# Editing a minibinder against a MOSC domain protein

The starting design is a 73-residue helical minibinder set against a MOSC domain-containing protein from a Chloroflexota bacterium.

Target sequence: MNGRVVALHVRPQKGDDPHPVASVTGRVGGGLEGDRHGHRETRAVLVIDRATHDELGLAPGDLREQITIEGLPGVTRLAPETDVRIGGVTLRVNGECEPCTHIGGILGQADVEAFRVSLEGRRGALCTVVAADGPIRVGDPVEVLVKA

Starting binder: QRFSLRHLEQVLELAADELARMTERQREKFARAFELAQAKIRAQGGLVSKEEVLDAFMPFSGYIEYLLDRIAQ

A model of the two together, with the target as the first chain:
Amino acid sequence: MNGRVVALHVRPQKGDDPHPVASVTGRVGGGLEGDRHGHRETRAVLVIDRATHDELGLAPGDLREQITIEGLPGVTRLAPETDVRIGGVTLRVNGECEPCTHIGGILGQADVEAFRVSLEGRRGALCTVVAADGPIRVGDPVEVLVKA
Amino acid sequence: QRFSLRHLEQVLELAADELARMTERQREKFARAFELAQAKIRAQGGLVSKEEVLDAFMPFSGYIEYLLDRIAQ
């Protein structure tokens, strides 16, 4: 309805580069299987819309997100407690990831402060998996669920 | 590695330049996260795990992890 999955990435261990995958399974109460954040609760999955990547000349996964989507450029600003269905998984938004200069350093940006400012309000939404009855696959629909 | 209130003060010292660049809204979020971390430390007898600090700093957790790793060296 609102969008689609463009890419999926996991980092199995601290220090690993993001690894693209075609599909992942969710761990209810946590994040994604095979990812180092998969057992965390409130910051288990980072979701970023590709509009951020496109404007800044980045590839999906460069900002260390697990899920890169399209069609929902406002995902970072979704209110806490908003649910988002992505393929066979439902994510609950806990809040936005705040940018710092560190990520620009990792990416070799010449001006880390300008890069940090450019990410304000579009660095990603931090989520927990709250339901999983199937995997997430690249190309799957993304839908923000309306509260009753 | 376990972290104390002393280590939280080191986080604040290392983050000073970053905090100066933040908006007021972001600094308020950081201050609330710092207070939550203090409360967790006090509730646990003065020491907590790295993950407990990072949970308190949820919106900033990647940056705080980097700082905690530097402090632990």

The binder's first two helices lie along the target's Glu96 to Thr101 stretch and reach its Glu113 and Arg116. The third and fourth face the target's basic Lys14, Arg36, Arg40 and Arg43, while the loop between them runs past target Asn94 and Glu98.

All structures and outcomes here are computed, and none has been confirmed by experiment. Each variant is compared with the parent, meaning the best design so far, and edits always refer to the binder.

## P59N

Q: Binder Pro59, in the loop, forms a backbone-to-backbone hydrogen bond with target Glu98. What does asparagine do here?

A: The variant ranks higher and becomes the parent. Asn59 keeps that bond and adds one to the backbone of target Glu96, though binder Met58 leaves target Leu126. Asparagine can donate hydrogen bonds where proline cannot, which probably explains the gain.

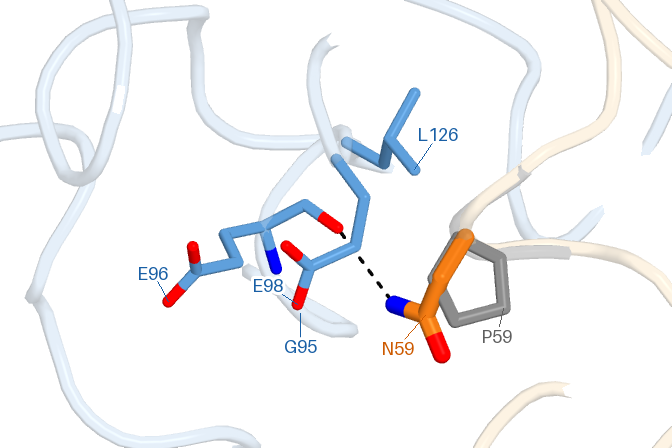
P59N near target Glu96 and Glu98, with the old side chain in gray, the new one in orange and target residues in blue. Each close-up shows one of several predicted models, with close polar atoms joined by dashes; only those that persist from model to model count as bonds in the text.

## E18F

Q: Binder Glu18, in the first helix, rests against target Cys100 and Thr101 and hydrogen-bonds to the threonine's side chain and backbone. Can phenylalanine stand in?

A: The predicted loss is large, and no reliable binding mode emerges. A phenyl ring cannot make those hydrogen bonds, suggesting that they help anchor this helix.

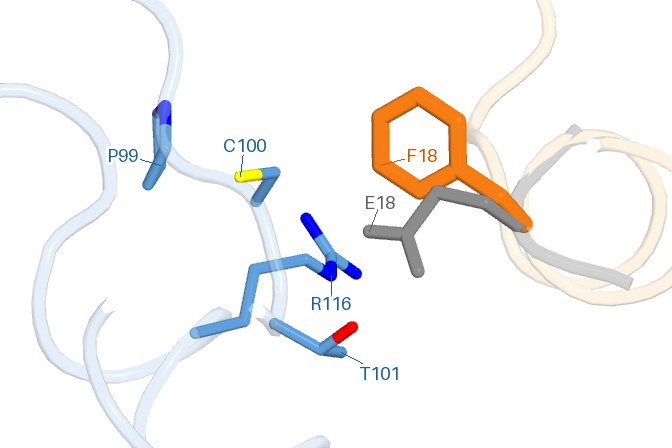
E18F beside target Cys100 and Thr101.

## Q26Y

Q: Binder Gln26, in the second helix, hydrogen-bonds to target Glu98. How does tyrosine fare?

A: It ranks far lower, with the binder's placement uncertain. Tyrosine can hydrogen-bond too, but its rigid ring likely cannot reproduce the geometry of the amide.

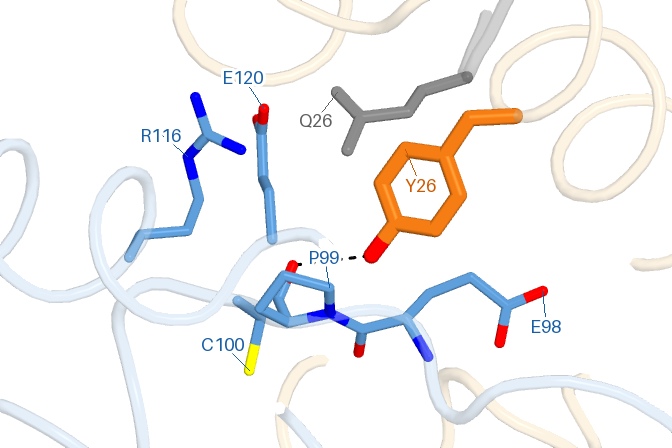
Q26Y near target Glu98, Arg116 and Glu120.

## R21L/M58F

Q: Binder Arg21 forms a salt bridge with target Glu113 and a backbone hydrogen bond to target Arg116. Binder Met58 touches target Thr42 and Asn94. What follows from leucine and phenylalanine?

A: Predicted affinity is higher, and both edits are carried forward. Leu21 gives up the salt bridge but keeps the backbone bond and lies against both target residues. Phe58 spreads over target Thr42, Arg43, Asn94, Gly95 and Leu126. Binder Asn59 also settles against target Glu98, while binder Leu54 loses a backbone bond to target Arg43. Fuller packing is a plausible cause, though neither edit can be credited separately.

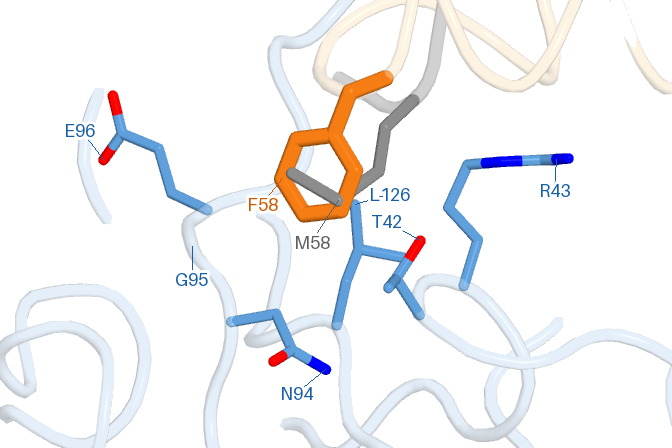
M58F among target Thr42, Arg43, Asn94, Gly95 and Leu126.

## E51Q/F58W/E65T

Q: Binder Glu51 pairs with target Arg40 and Arg43, and binder Glu65 with target Arg36 and Arg40. What if both turn neutral while the loop's Phe58 grows into tryptophan?

A: The edits are predicted to destabilize the complex greatly. The binder sits differently, and none of the new residues holds a steady target contact. Lost charge pairing, ring bulk or both may be responsible.

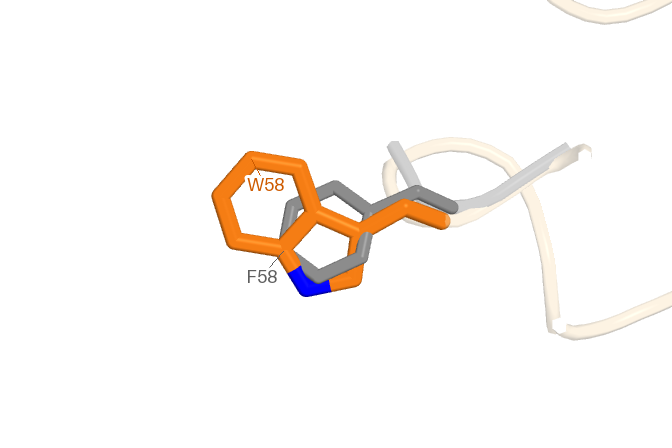
Close-up of the old and new side chains of F58W, with no target residue drawn.

## L21E/K29I/D69I

Q: Binder Leu21 lies against target Glu113 and Arg116. Binder Lys29 forms salt bridges with target Glu96 and Glu98, and binder Asp69 with target Lys14. How do a glutamate and two isoleucines compare?

A: They rank much lower and yield no dependable arrangement. Isoleucine cannot form salt bridges, and an acid at 21 may repel target Glu113, but the effects cannot be separated.

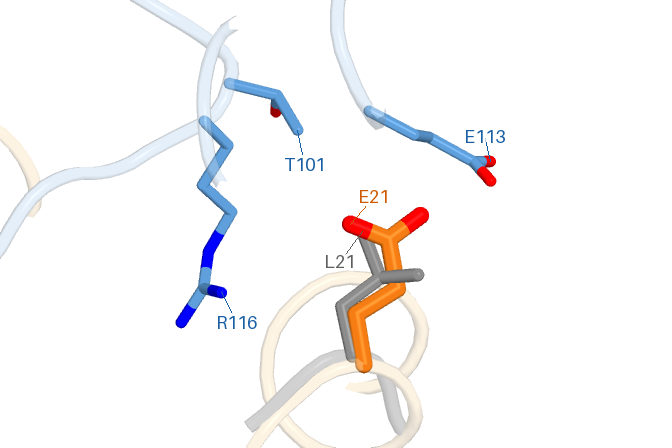
L21E near target Thr101, Glu113 and Arg116.

## M22L

Q: Binder Met22, just after the first helix, only grazes target Arg116. Does leucine make a difference?

A: Yes, it is predicted to be harmful. Leu22 also just brushes that arginine, but binder Leu21 stops packing against it. A branched side chain may shift its neighbor, although such sparse contacts explain little.

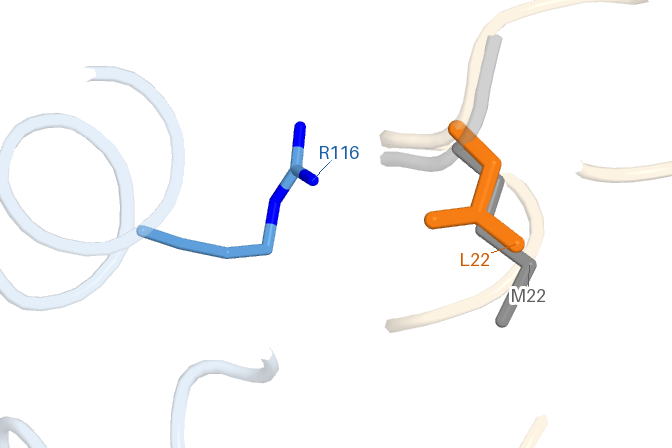
M22L beside target Arg116.

## L21N/F58I/Y66N

Q: Binder Leu21 touches target Glu113 and Arg116, binder Phe58 covers the patch from target Thr42 to Leu126, and binder Tyr66 leans on target His102. What do asparagine, isoleucine and asparagine bring?

A: They bring a large predicted loss. Asn21 keeps its backbone bond to target Arg116 but no longer packs there, and Ile58 reaches only target Arg43 and Asn94. Asn66 hydrogen-bonds to target His102, and binder Asp55 to target Thr42. These new bonds apparently cannot repay the lost packing.

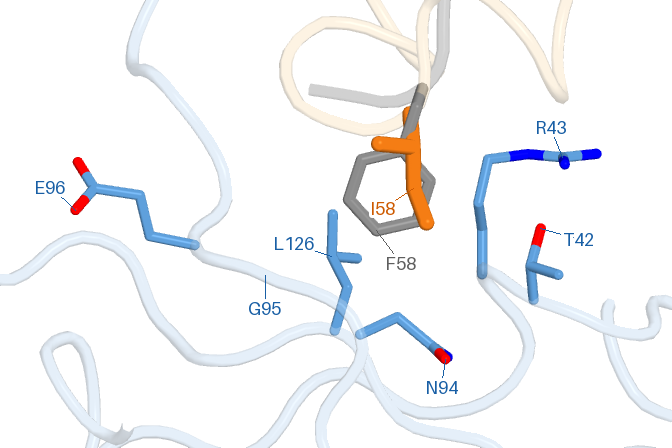
F58I among target Thr42, Arg43, Asn94 and Leu126.

## Q26M/S61T

Q: In this parent, binder Gln26 hydrogen-bonds to target Glu98 and Arg116, and binder Ser61 to target Arg43. Can methionine and threonine take over?

A: Predicted affinity is far lower, and the complex is poorly defined. Methionine lacks the amide that links two target residues, a likely cost, though threonine's added methyl group could also contribute.

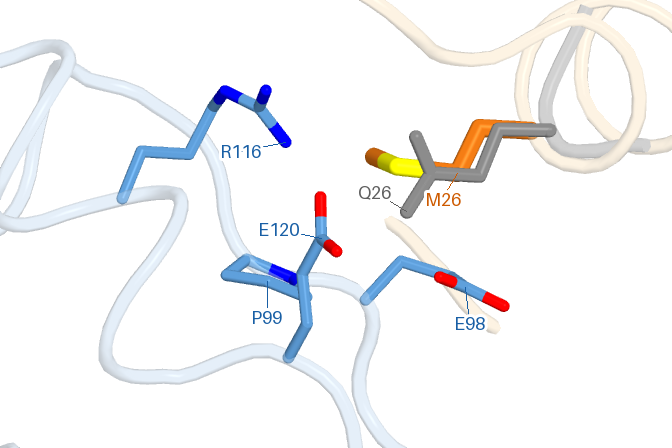
Q26M near target Glu98 and Arg116.

## D55Q/F58A

Q: Binder Asp55 forms a salt bridge with target Arg43, which binder Phe58 also covers. What happens with glutamine and alanine?

A: The variant ranks far lower and finds no convincing placement. Removing a charge and a ring together probably leaves too little to hold this part of the target.

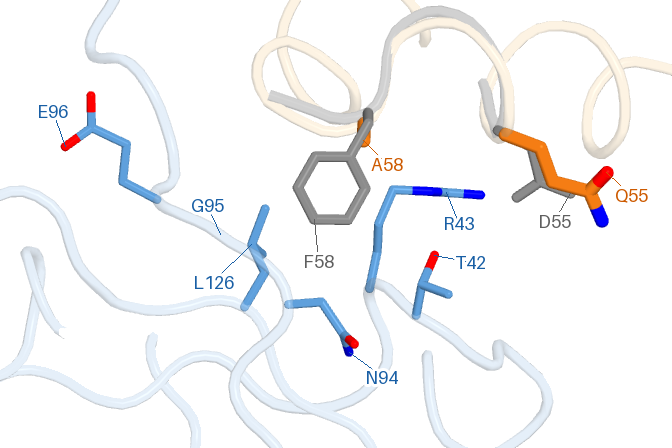
D55Q/F58A near target Arg43, Asn94 and Leu126.

## M22Q/L54K/D55N

Q: Binder Met22 skims target Arg116, binder Leu54 skims target Arg40 and Arg43, and binder Asp55 pairs with the latter. How do glutamine, lysine and asparagine fare?

A: Together they are predicted to be very harmful, leaving the binding mode unresolved. Removing an acid and adding a base beside two arginines plausibly creates repulsion. The share of Gln22 is unknown.

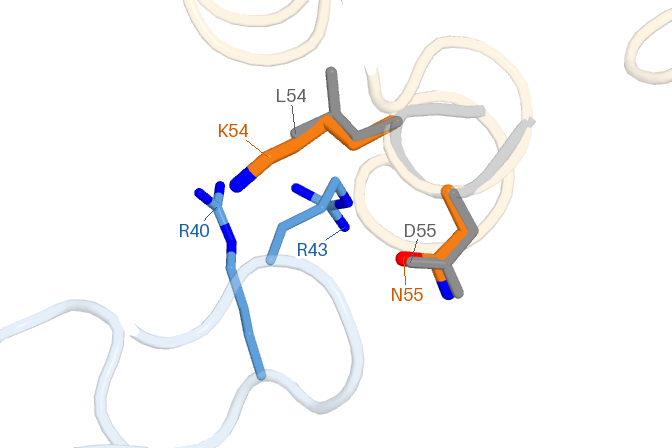
L54K/D55N beside target Arg40 and Arg43.

## F58W/Y66L

Q: Binder Phe58 sits on the patch around target Asn94, and binder Tyr66 on target His102. What comes of tryptophan and leucine?

A: A large predicted loss follows, with no trustworthy pose. Tryptophan may be too big for the patch, but it appears only alongside other edits, and losing the tyrosine ring could matter as much.

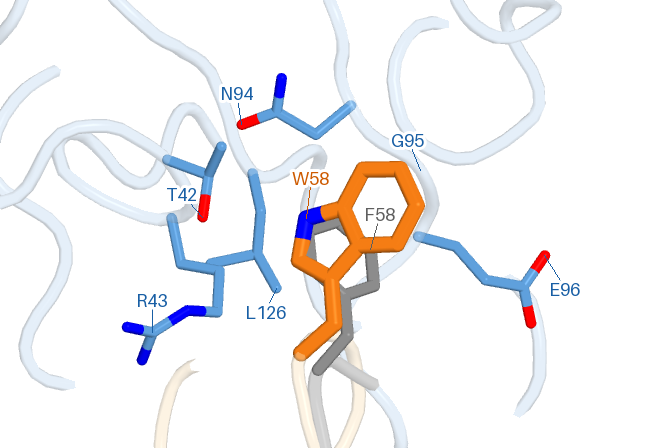
F58W near target Thr42, Arg43, Asn94 and Leu126.

## Q26E

Q: Binder Gln26 links target Glu98 and Arg116. What about glutamate, with nearly the same shape but a negative charge?

A: It ranks much lower. Glu26 gains a salt bridge with target Arg116 but sits close to the target's acidic Glu98 and Glu120. Binder Leu21 loses its backbone bond, and binder Asn59 its packing on target Glu98. Repulsion likely outweighs the new pair, so a charge must suit all its neighbors.

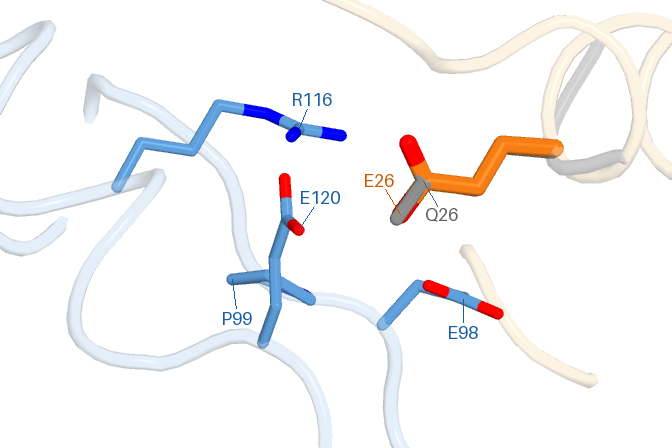
Q26E among target Glu98, Arg116 and Glu120.

## L21V/M22F

Q: Binder Leu21 packs against target Glu113 and Arg116, and binder Met22 lightly touches the latter. What if the first shrinks to valine and the second grows to phenylalanine?

A: Predicted affinity is lower. Val21 keeps target Glu113 and the backbone bond but stops packing on target Arg116, while Phe22 merely brushes target Pro99 and Arg116. Binder Lys29 gains packing on target Glu98. Valine may be too short, and the ring seems to add little.

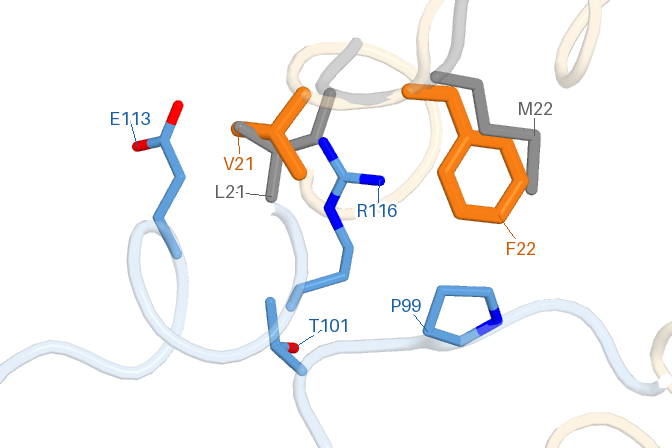
L21V/M22F near target Pro99, Glu113 and Arg116.

## D55N/F58P/Y63E

Q: Binder Asp55 and Phe58 both engage target Arg43, and binder Tyr63 rests on target Cys100. How does the complex respond to asparagine, proline and glutamate?

A: The edits are predicted to destabilize it severely, and no clear pose results. A charge and two rings disappear, and proline may distort the loop, so several causes are possible.

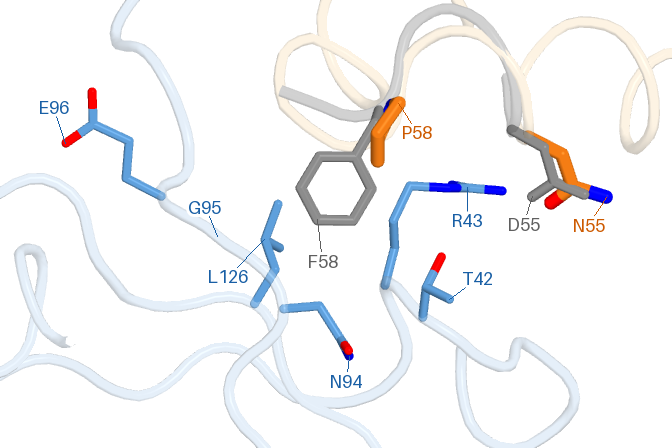
D55N/F58P near target Arg43, Asn94 and Leu126.

## F34M/S61D/G62D

Q: Binder Ser61 hydrogen-bonds to target Arg43, while binder Phe34 and Gly62 have no steady target contact. What do methionine at 34 and aspartates at 61 and 62 do?

A: They give a predicted gain, and this variant becomes the parent. Asp61 forms salt bridges with target Arg40 and Arg43, and Asp62 with target Arg43. Binder Leu54 and Asp55 now engage target Arg40, while binder Glu51 loses both its salt bridges and binder Leu21 its packing on target Arg116. Acids suit this basic patch and probably drive the gain, though Met34, still away from the target, could act through the fold.

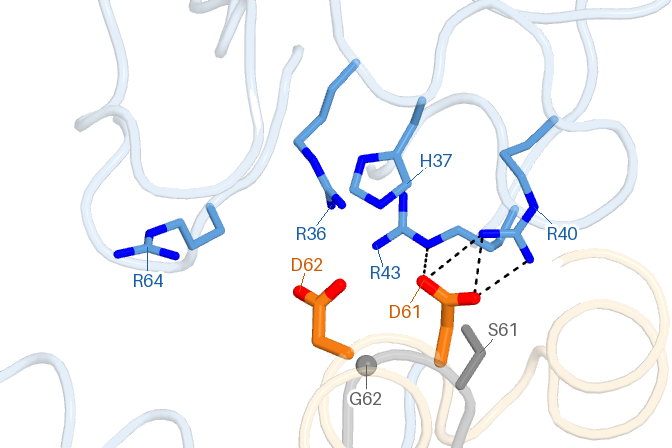
S61D/G62D near target Arg36, Arg40 and Arg43.

## E18R/F60W/D62R

Q: Binder Glu18 hydrogen-bonds to target Thr101, binder Phe60 lies on target Glu98, and binder Asp62 pairs with target Arg43. What follows from arginine, tryptophan and arginine?

A: The variant ranks far lower, without a credible pose. Reversing both charges likely sacrifices the threonine bonds and sets arginine against arginine. The tryptophan's role is unclear.

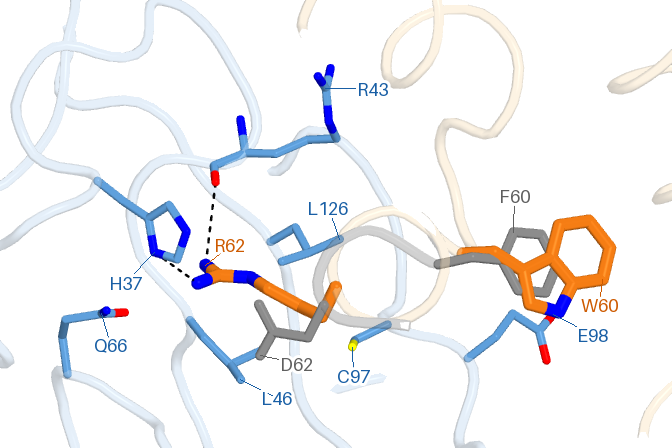
F60W/D62R near target Arg43, Cys97 and Glu98.

## L21M

Q: Binder Leu21 now packs on target Glu113 and keeps its backbone bond to target Arg116. How does methionine compare?

A: It is predicted to be harmless, ranking about the same, so the parent stays. Met21 retains both contacts and also reaches target Thr101. Either long nonpolar side chain seems adequate.

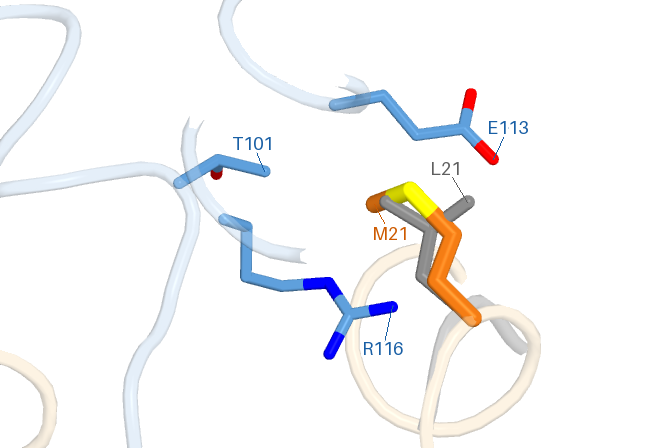
L21M among target Thr101, Glu113 and Arg116.

## D62W

Q: Binder Asp62 forms a salt bridge with target Arg43. What does tryptophan offer here?

A: The result is a large predicted loss. Trp62 packs on target Arg11 and Arg64 instead. Binder Glu51 regains its salt bridges and binder Asp55 switches from target Arg40 to Arg43, while binder Lys29 and Leu54 lose packing. The new contacts apparently cannot offset the missing charge and added bulk.

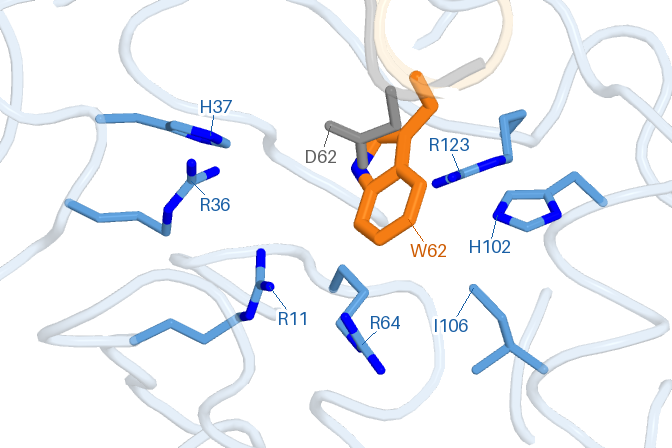
D62W near target Arg11, Arg36 and Arg64.

## The best design

The best design carries R21L/F34M/M58F/P59N/S61D/G62D. It ranks far higher than the start, and its interface is predicted with confidence.

Final binder: QRFSLRHLEQVLELAADELALMTERQREKFARAMELAQAKIRAQGGLVSKEEVLDAFFNFDDYIEYLLDRIAQ

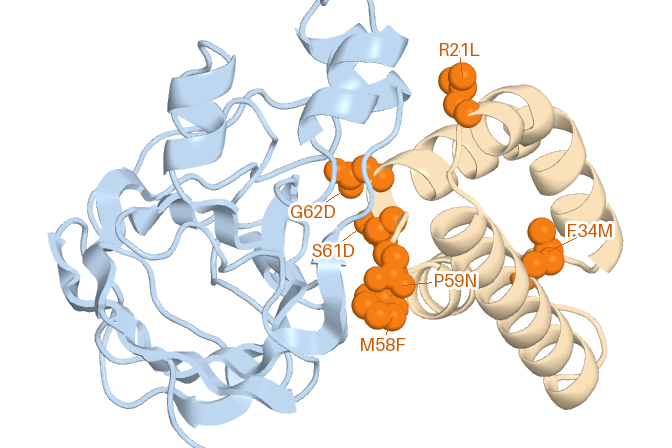
The whole final complex, with the target in pale blue, the binder in pale orange and side chains that differ from the start as orange spheres.

## What this target wants

The predictions favor precise polar contacts along the target's Glu96 to Thr101 stretch: binder Glu18 at the threonine, a neutral Gln26 between target Glu98 and Arg116, and Asn59 against the target backbone. Binder Arg25 and Lys29 supply positive charge toward target Glu98.

On the target's basic side they favor acids, with binder Asp55, Asp61 and Asp62 facing target Arg40 and Arg43, binder Glu65 facing target Arg36, and binder Asp69 facing target Lys14. Of these, only Asp62 is tested alone.

For packing, they favor leucine or methionine at binder position 21, methionine at 22 and phenylalanine at 58, with the rings at 60, 63 and 66 retained, although the evidence for the aromatics comes from combined edits. They disfavor bulky rings at binder positions 18, 26 and 62, an acid at 26, and combinations that strip negative charge or add positive charge beside the target's Arg40 and Arg43.